A lone tyrosine stood beside a patch of isoleucines on the β-sheet of the target, a lipocalin-like domain-containing protein from Bacteroidota. Lysines flanked the patch, and a glycine-containing loop lay at one edge. The binder was a 78-residue minibinder that faced this site with its own strands.

Target sequence: MKFNTLKITAVALLSTLVTSCAQRLTGTWTVQRYETVTPGQQGVSLQNIGTMKFKNYGTGEKDLDYTVLGLTRAEHAPFKWTWNDGKYVSITGDDSVFSKTWIIIENKRNHQKWKSTDGTNHIQILELRK

Starting binder sequence: DEIDIKVPVWIDEKGILNILFVIDIDDGDDKIEIFILIQIEYKIDENGDEIYEVTILIIIKTEDSVEDYLYNFIIKIQ

A model of the two together, with the target as the first chain:
């Protein structure tokens, strides 16, 4: 009788499907660009400011160092994330400009492009690259 | 021809109400995605008045372009 083999195969298939849903985002990404755009004005762009690591089960770690308007910031902190059907990403867990809802406009295996707003007259653009 | 609409709604960690329309249109020849994010925040302004600040981000993604529209306005509470 091969009942145990069938049960193991079913669990493996289910595990693969769950992993596939979030697999693209997991890993360590270089923050290639973070840009804030104000309509009618030039945007402020930061490039190659560090990494964001997306771990299994909706956790992650930031390792970012950047300067905005003369102020140096370091973000070496954990965060939580949810992947929502490849349409948006929620980042939570700390008080950061990155901790908000990001709309996914490009979703590739080695490149992510997301957009958001901070509730003012600004659009943020986030690009991640592996 | 396919049209798919999802409307997630939530209050985030900052107490901001988020309403997101995700509209996917597939016309065989054209694929259009429309995102409409509405954010509503309760605030006390610099004069001590109670307000709701509403921000609307619209993103229209086609095969060869992405267009963004941003609207922000204040509703005062008397």
């Amino acid at each position: 009788m091969k009942f145990n083999t069938l049960k193991i195969t079913a669990v493996a298939l289910l595990s693969t499907l769950v992993t596939s849903c979030a697999q693209r985002l997991t890993g360590t990404w270089t923050v290639q660009r973070y840009e804030t755009v104000t309509p009618g004005q030039q945007g402020v762009s930061l490039q190659n400011i560090g990494t964001m690591k997306f771990k299994n089960y909706g956790t992650g770690e930031k390792d970012l160092d950047y300067t905005v308007l003369g102020l140096t910031r370091a973000e070496h902190a954990p965060f939580k994330w949810t992947w929502n059907d490849g349409k948006y990403v929620s980042i939570t867990g700390d008080d950061s400009v990155f901790s908000k809802t990001w709309i996914i406009i490009e979703n590739k295996r080695n490149h992510q492009k997301w957009k958001s707003t901070d509730g003012t007259n600004h659009i943020q653009i986030l690009e991640l690259r592996k | 021809d396919e049209i798919d609409i999802k409307v997630p709604v939530w209050i985030d960690e900052k107490g901001i109400l988020n309403i997101l329309f995700v509209i996917d249109i597939d016309d065989g020849d054209d694929k259009i995605e429309i995102f409409i994010l509405i954010q509503i925040e309760y605030k006390i302004d610099e004069n001590g008045d109670e307000i709701y600040e509403v921000t609307i981000l619209i993103i229209i993604k086609t095969e060869d372009s992405v267009e963004d529209y941003l609207y922000n306005f204040i509703i005062k509470i008397q």

All complexes were modelled, and effects on binding were inferred from those models rather than measured. Each candidate was built on and compared with the reference, the best design up to that point. Mutations always refer to the binder.

## Candidate 1

Q39N/T55L was predicted to diminish binding. Binder Thr55 had hydrogen-bonded to the backbone of target Gly119. Leucine packed against Thr117 and Gly119 but lost that bond, a plausible cost beside a polar loop. The shorter Asn39 only grazed the loop, as glutamine had.

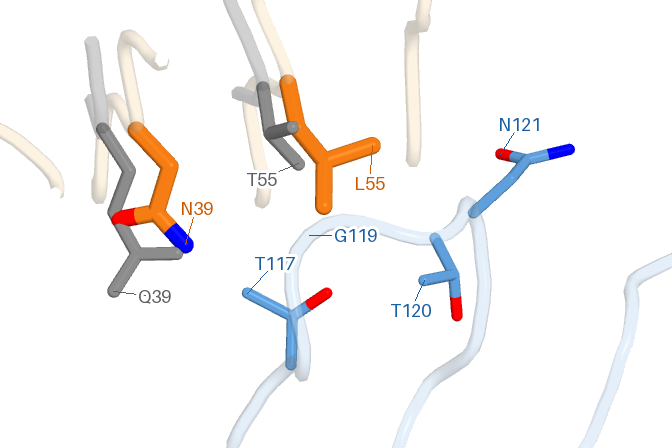
T55L and Q39N near target Thr117 and Gly119, with old side chains gray, new ones orange and target residues blue. Here and below, any dashes link polar atoms that lie close in one sampled model; only those that persist from model to model count as bonds in the text.

## Candidate 2

With I59K/L70I, predicted binding diminished sharply, and no reliable complex emerged. Binder Ile59 had rested on target Ile103, Ile105 and Lys115, and Leu70 on Asn121, His122 and Ile123. Lysine at 59 would bring a positive charge onto a hydrophobic patch beside another lysine, making it the likelier cause.

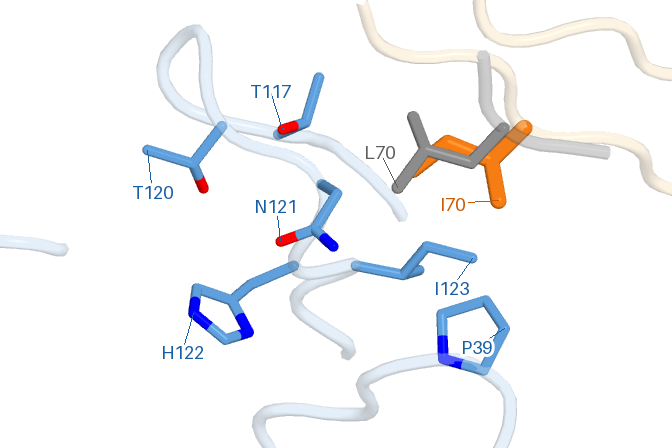
L70I beside target Pro39, Asn121, His122 and Ile123.

## Candidate 3

T55S/K61F was predicted to diminish binding. Binder Ser55 kept the bond to target Gly119 and added one to the Thr120 backbone. Phe61 still touched target Ile105 but lost lysine's bond to its backbone, while binder Asp68 stopped packing against Lys115. The added bond evidently did not offset the other changes.

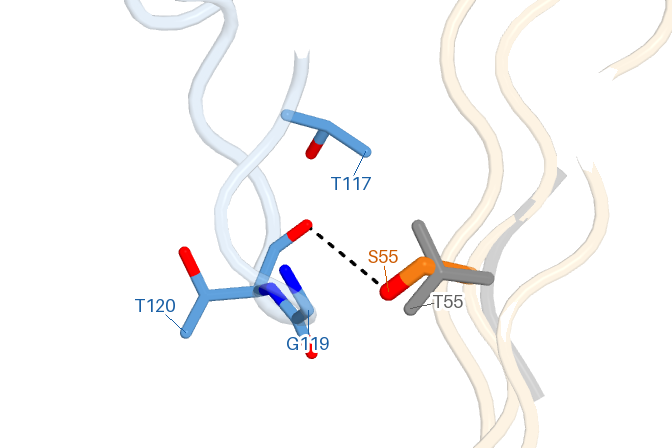
T55S beside target Thr117, Gly119 and Thr120.

## Candidate 4

F35K/L57I greatly diminished predicted binding, leaving the binder without a dependable position. Its Phe35 had covered target Ile103, and its Leu57 had lain against Ser116, Thr117 and Ile123. A charge facing Ile103 was probably unfavorable, and isoleucine's branch near the backbone may have fitted less well than leucine.

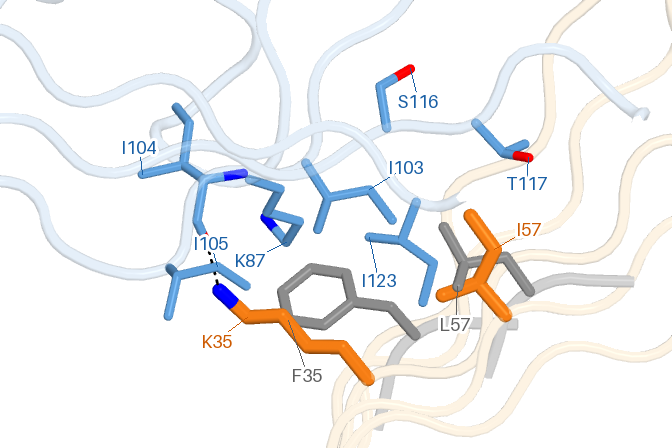
L57I and F35K near target Lys87, Ile103, Thr117 and Ile123.

## Candidate 5

A large drop in binding was predicted for I59F/K61R, which could not be placed with confidence. Both binder positions had contacted target Ile105. Phenylalanine may have been too bulky for the space among Ile103, Ile105 and Lys115, although arginine's effect could not be separated.

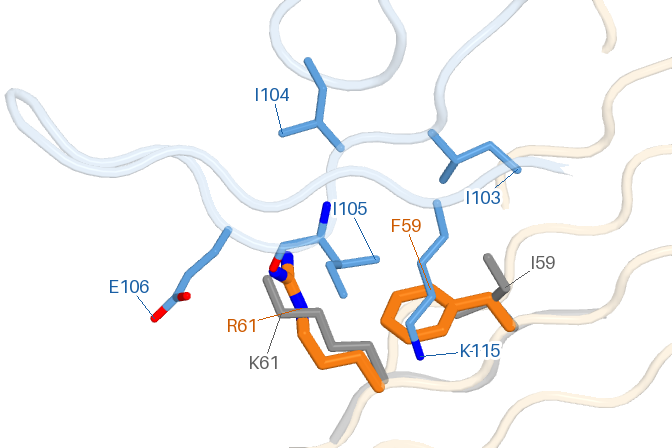
I59F and K61R, overlaid on the reference pose, near target Ile103, Ile105 and Lys115.

## Candidate 6

I59A/D68S was predicted to diminish binding. Binder Ala59 scarcely reached target Ile103 and Ile105, and Ser68 replaced aspartate's packing and salt bridge to Lys115 with a hydrogen bond. Binder Leu57 traded target Thr117 for Ile103, and Lys14 bonded to the target's Ser99 backbone. The smaller side chains probably left the interface underfilled.

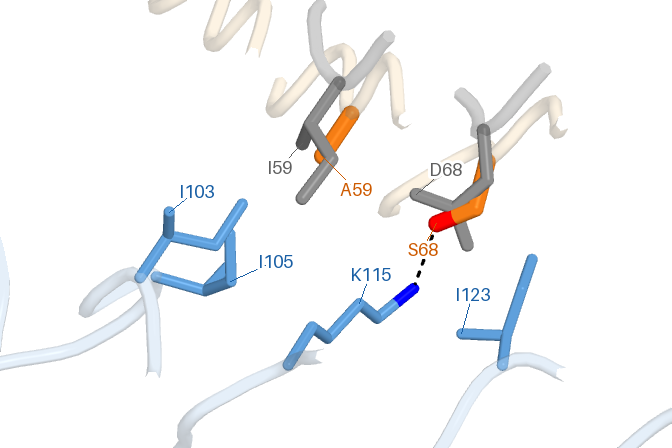
D68S and I59A facing target Ile103, Ile105, Lys115 and Ile123.

## Candidate 7

For Q39E/L57R/L70T, modelled binding diminished steeply and no credible pose was found. Binder Leu57 and Leu70 had both packed against target Ile123, so a charged arginine and a small polar threonine probably stripped its nonpolar cover. Binder Gln39 had contributed little contact.

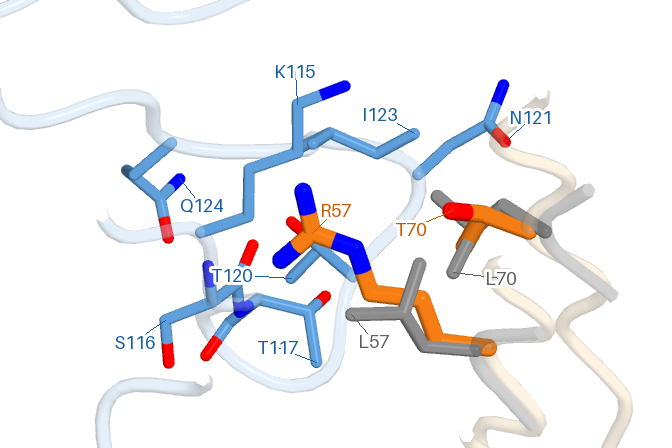
L70T and L57R, overlaid on the reference pose, near target Lys115, Thr117 and Ile123.

## Candidate 8

F35M/L70Y was predicted to diminish binding. Binder Met35 still packed on target Ile103, while Tyr70 kept His122 and Ile123 and exchanged Asn121 for Thr117. Binder Glu33 and Thr55 even gained packing, so the contacts offered no clear explanation.

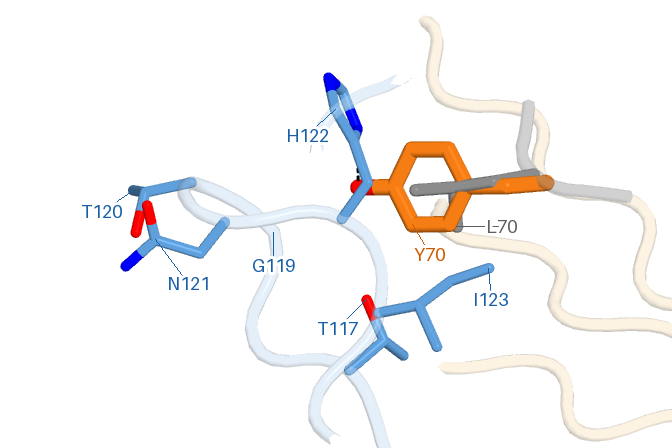
L70Y among target Thr117, Asn121, His122 and Ile123.

## Candidate 9

K61I/L70I was predicted to boost binding and became the reference. Binder Ile61 gave up lysine's backbone bond but kept packing against target Ile105, a natural aliphatic partner. Ile70 retained leucine's contacts and also reached target Pro39. Both new residues were β-branched, which suits strands. The presence of L70I here further implicated I59K in candidate 2.

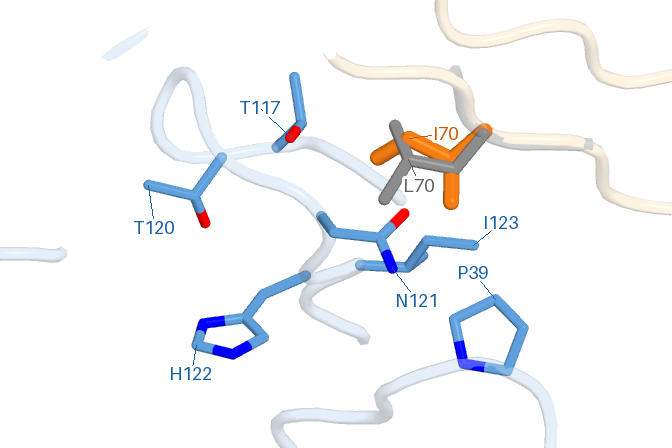
L70I against target Pro39, Asn121, His122 and Ile123.

## Candidate 10

V66L/I70R markedly diminished predicted binding. Binder Leu66 touched target Ile105, as valine had. Arg70 hydrogen-bonded to target Thr117, Asn121 and the backbones of Asp118 and His122, but lost Pro39. Binder Gln39 and Thr55 also lost their bonds to Gly119. Despite new packing by binder Trp10 and Leu20, arginine may have disturbed the fit along the loop.

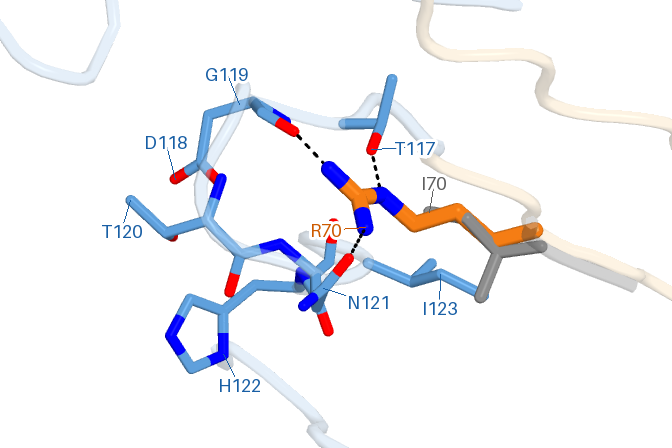
I70R beside target Thr117, Asp118, Asn121 and His122.

## Candidate 11

A boost in binding was predicted for L20I/L37Y, and both mutations were carried forward. Binder Ile20 kept the contact with target Tyr88. Leu37 had only brushed target Ile103 and Thr117 in the reference, whereas tyrosine packed against Ile103, perhaps filling a gap. Binder Thr55 gained contact with Thr117, and the improvement came despite losing the salt bridge from binder Lys6 to target Asp85.

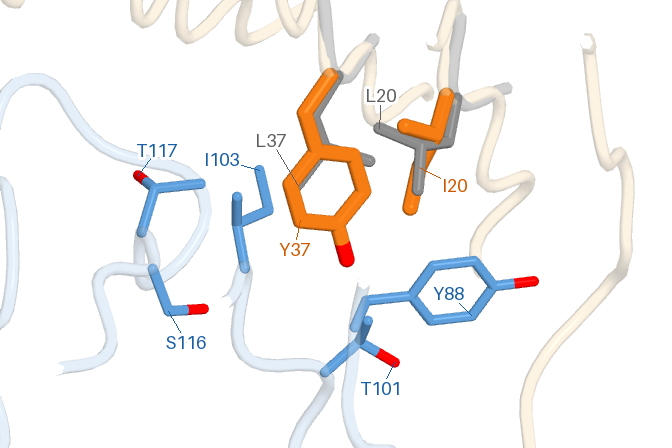
L20I and L37Y facing target Tyr88, Thr101, Ile103 and Thr117.

## Candidate 12

Q39L/E53N/E67K was predicted to boost binding and replaced the reference. Binder Leu39 exchanged glutamine's bond to the target Gly119 backbone for packing on Thr117, which Tyr37 now also reached. Asn53 supplied a bond to Gly119, where glutamate had made only glancing contact. The loop thus seemed to gain cover while keeping a polar partner. Position 67 had no lasting target contact in either form.

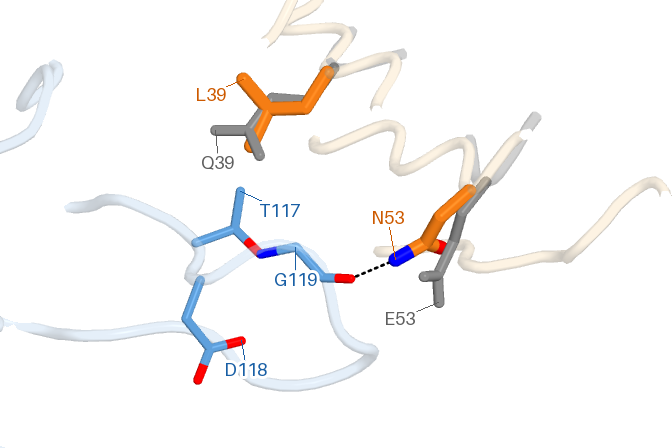
Q39L and E53N beside target Thr117, Asp118 and Gly119.

## Candidate 13

I3V/D4I left predicted binding essentially unchanged and was not retained. Both positions lay on the binder's first strand, with no stable target contact before or after.

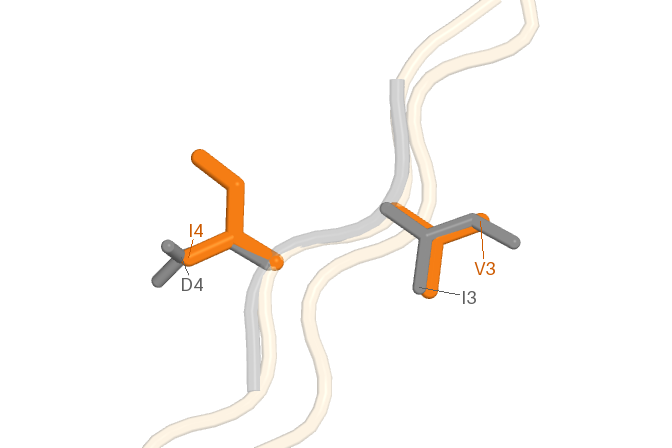
I3V and D4I, with no target residue close enough to be shown.

## Candidate 14

F35Q/D68F was predicted to diminish binding severely, and the binder's placement became uncertain. Its Phe35 had packed against target Lys87 and Ile103, and its Asp68 had paired with Lys115 while touching Ile123. Losing an aromatic cover and a salt bridge together probably explained the decline.

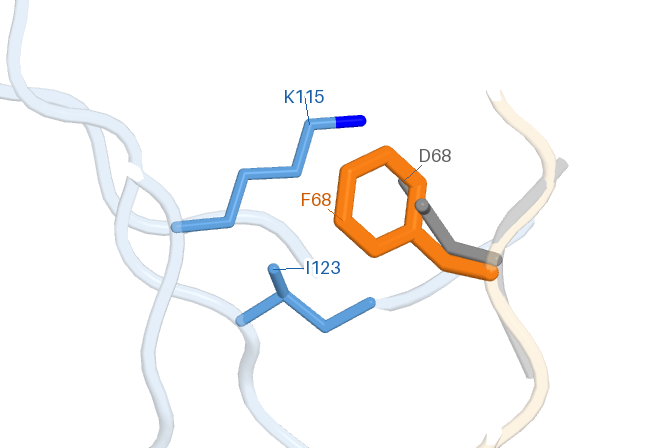
D68F, overlaid on the reference pose, near target Lys115 and Ile123.

## Candidate 15

With K14N/N72I, predicted binding was greatly diminished. Binder Asn72 had bonded to the target Gly119 backbone and packed on Thr120 and Asn121, but Ile72 lay across the site at Lys87 and Tyr88. Binder residue 14 moved from near target Ser99 to Ile105 and Lys113, and Asn53 lost its bond to Gly119. The binder had evidently repositioned, possibly for want of a polar anchor at 72.

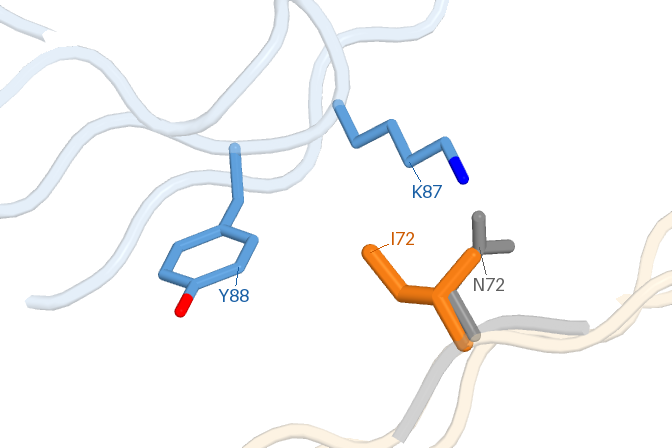
N72I near target Lys87 and Tyr88, with the previous binder overlaid on the new pose.

## Candidate 16

I20T/L39Y was predicted to diminish binding substantially. Binder Thr20 still touched target Tyr88, and Tyr39 extended from Thr117 to Asp118 and Gly119. Although the Lys6 salt bridge returned, binder Trp10 left Tyr88 for Thr92 and Lys100, Tyr37 lost Ile103, and Leu57 lost Thr117. Added bulk at 39 or reduced hydrophobicity at 20 may have loosened the central packing.

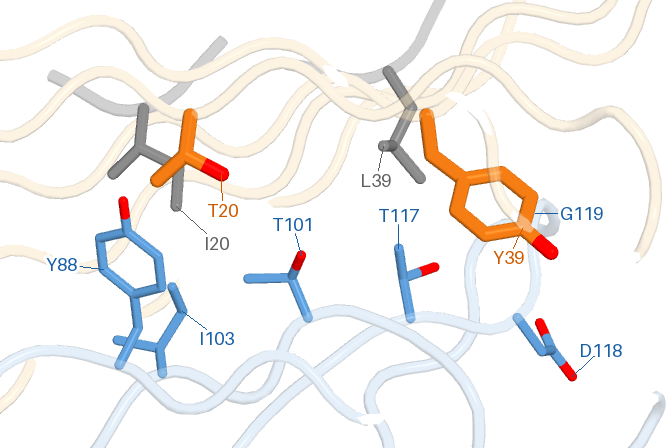
L39Y and I20T near target Tyr88, Ile103, Thr117 and Gly119.

## Final design and site preferences

Candidate 12 was the best overall, carrying L20I/L37Y/Q39L/E53N/K61I/E67K/L70I. Its modelled interface was confident, and its predicted binding far exceeded that of the starting design.

Final binder sequence: DEIDIKVPVWIDEKGILNIIFVIDIDDGDDKIEIFIYILIEYKIDENGDEIYNVTILIIIITEDSVKDYIYNFIIKIQ

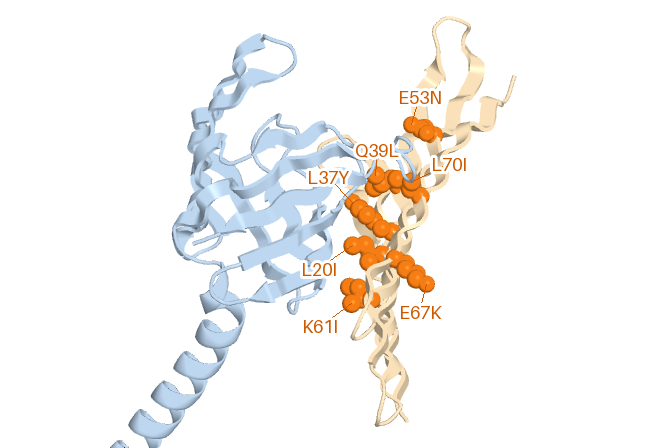
The final complex, with the target pale blue, the binder pale orange and side chains differing from the start as orange spheres.

Because mutations were made in groups, individual preferences remained inferences. The predictions favored a hydrophobic center: binder Phe35 and Tyr37 over target Ile103, Ile59 and Ile61 at Ile105, Leu57 and Ile70 at Ile123, and Leu39 on Thr117. Target Tyr88 was covered by binder Pro8, Trp10 and Ile20.

At the rim, they favored acidic partners for the target's lysines, with binder Asp24 and Glu33 at Lys87 and Asp68 at Lys115. Small, neutral polar residues, binder Asn53, Thr55 and Asn72, suited the exposed backbone of target Gly119.

The predictions disfavored candidates that put positive charge at binder positions 35, 57, 59 or 70, shrank or enlarged Ile59, replaced Asp68, or made 55 or 72 nonpolar. Extra hydrogen bonds did not rescue candidates whose packing elsewhere had been disturbed.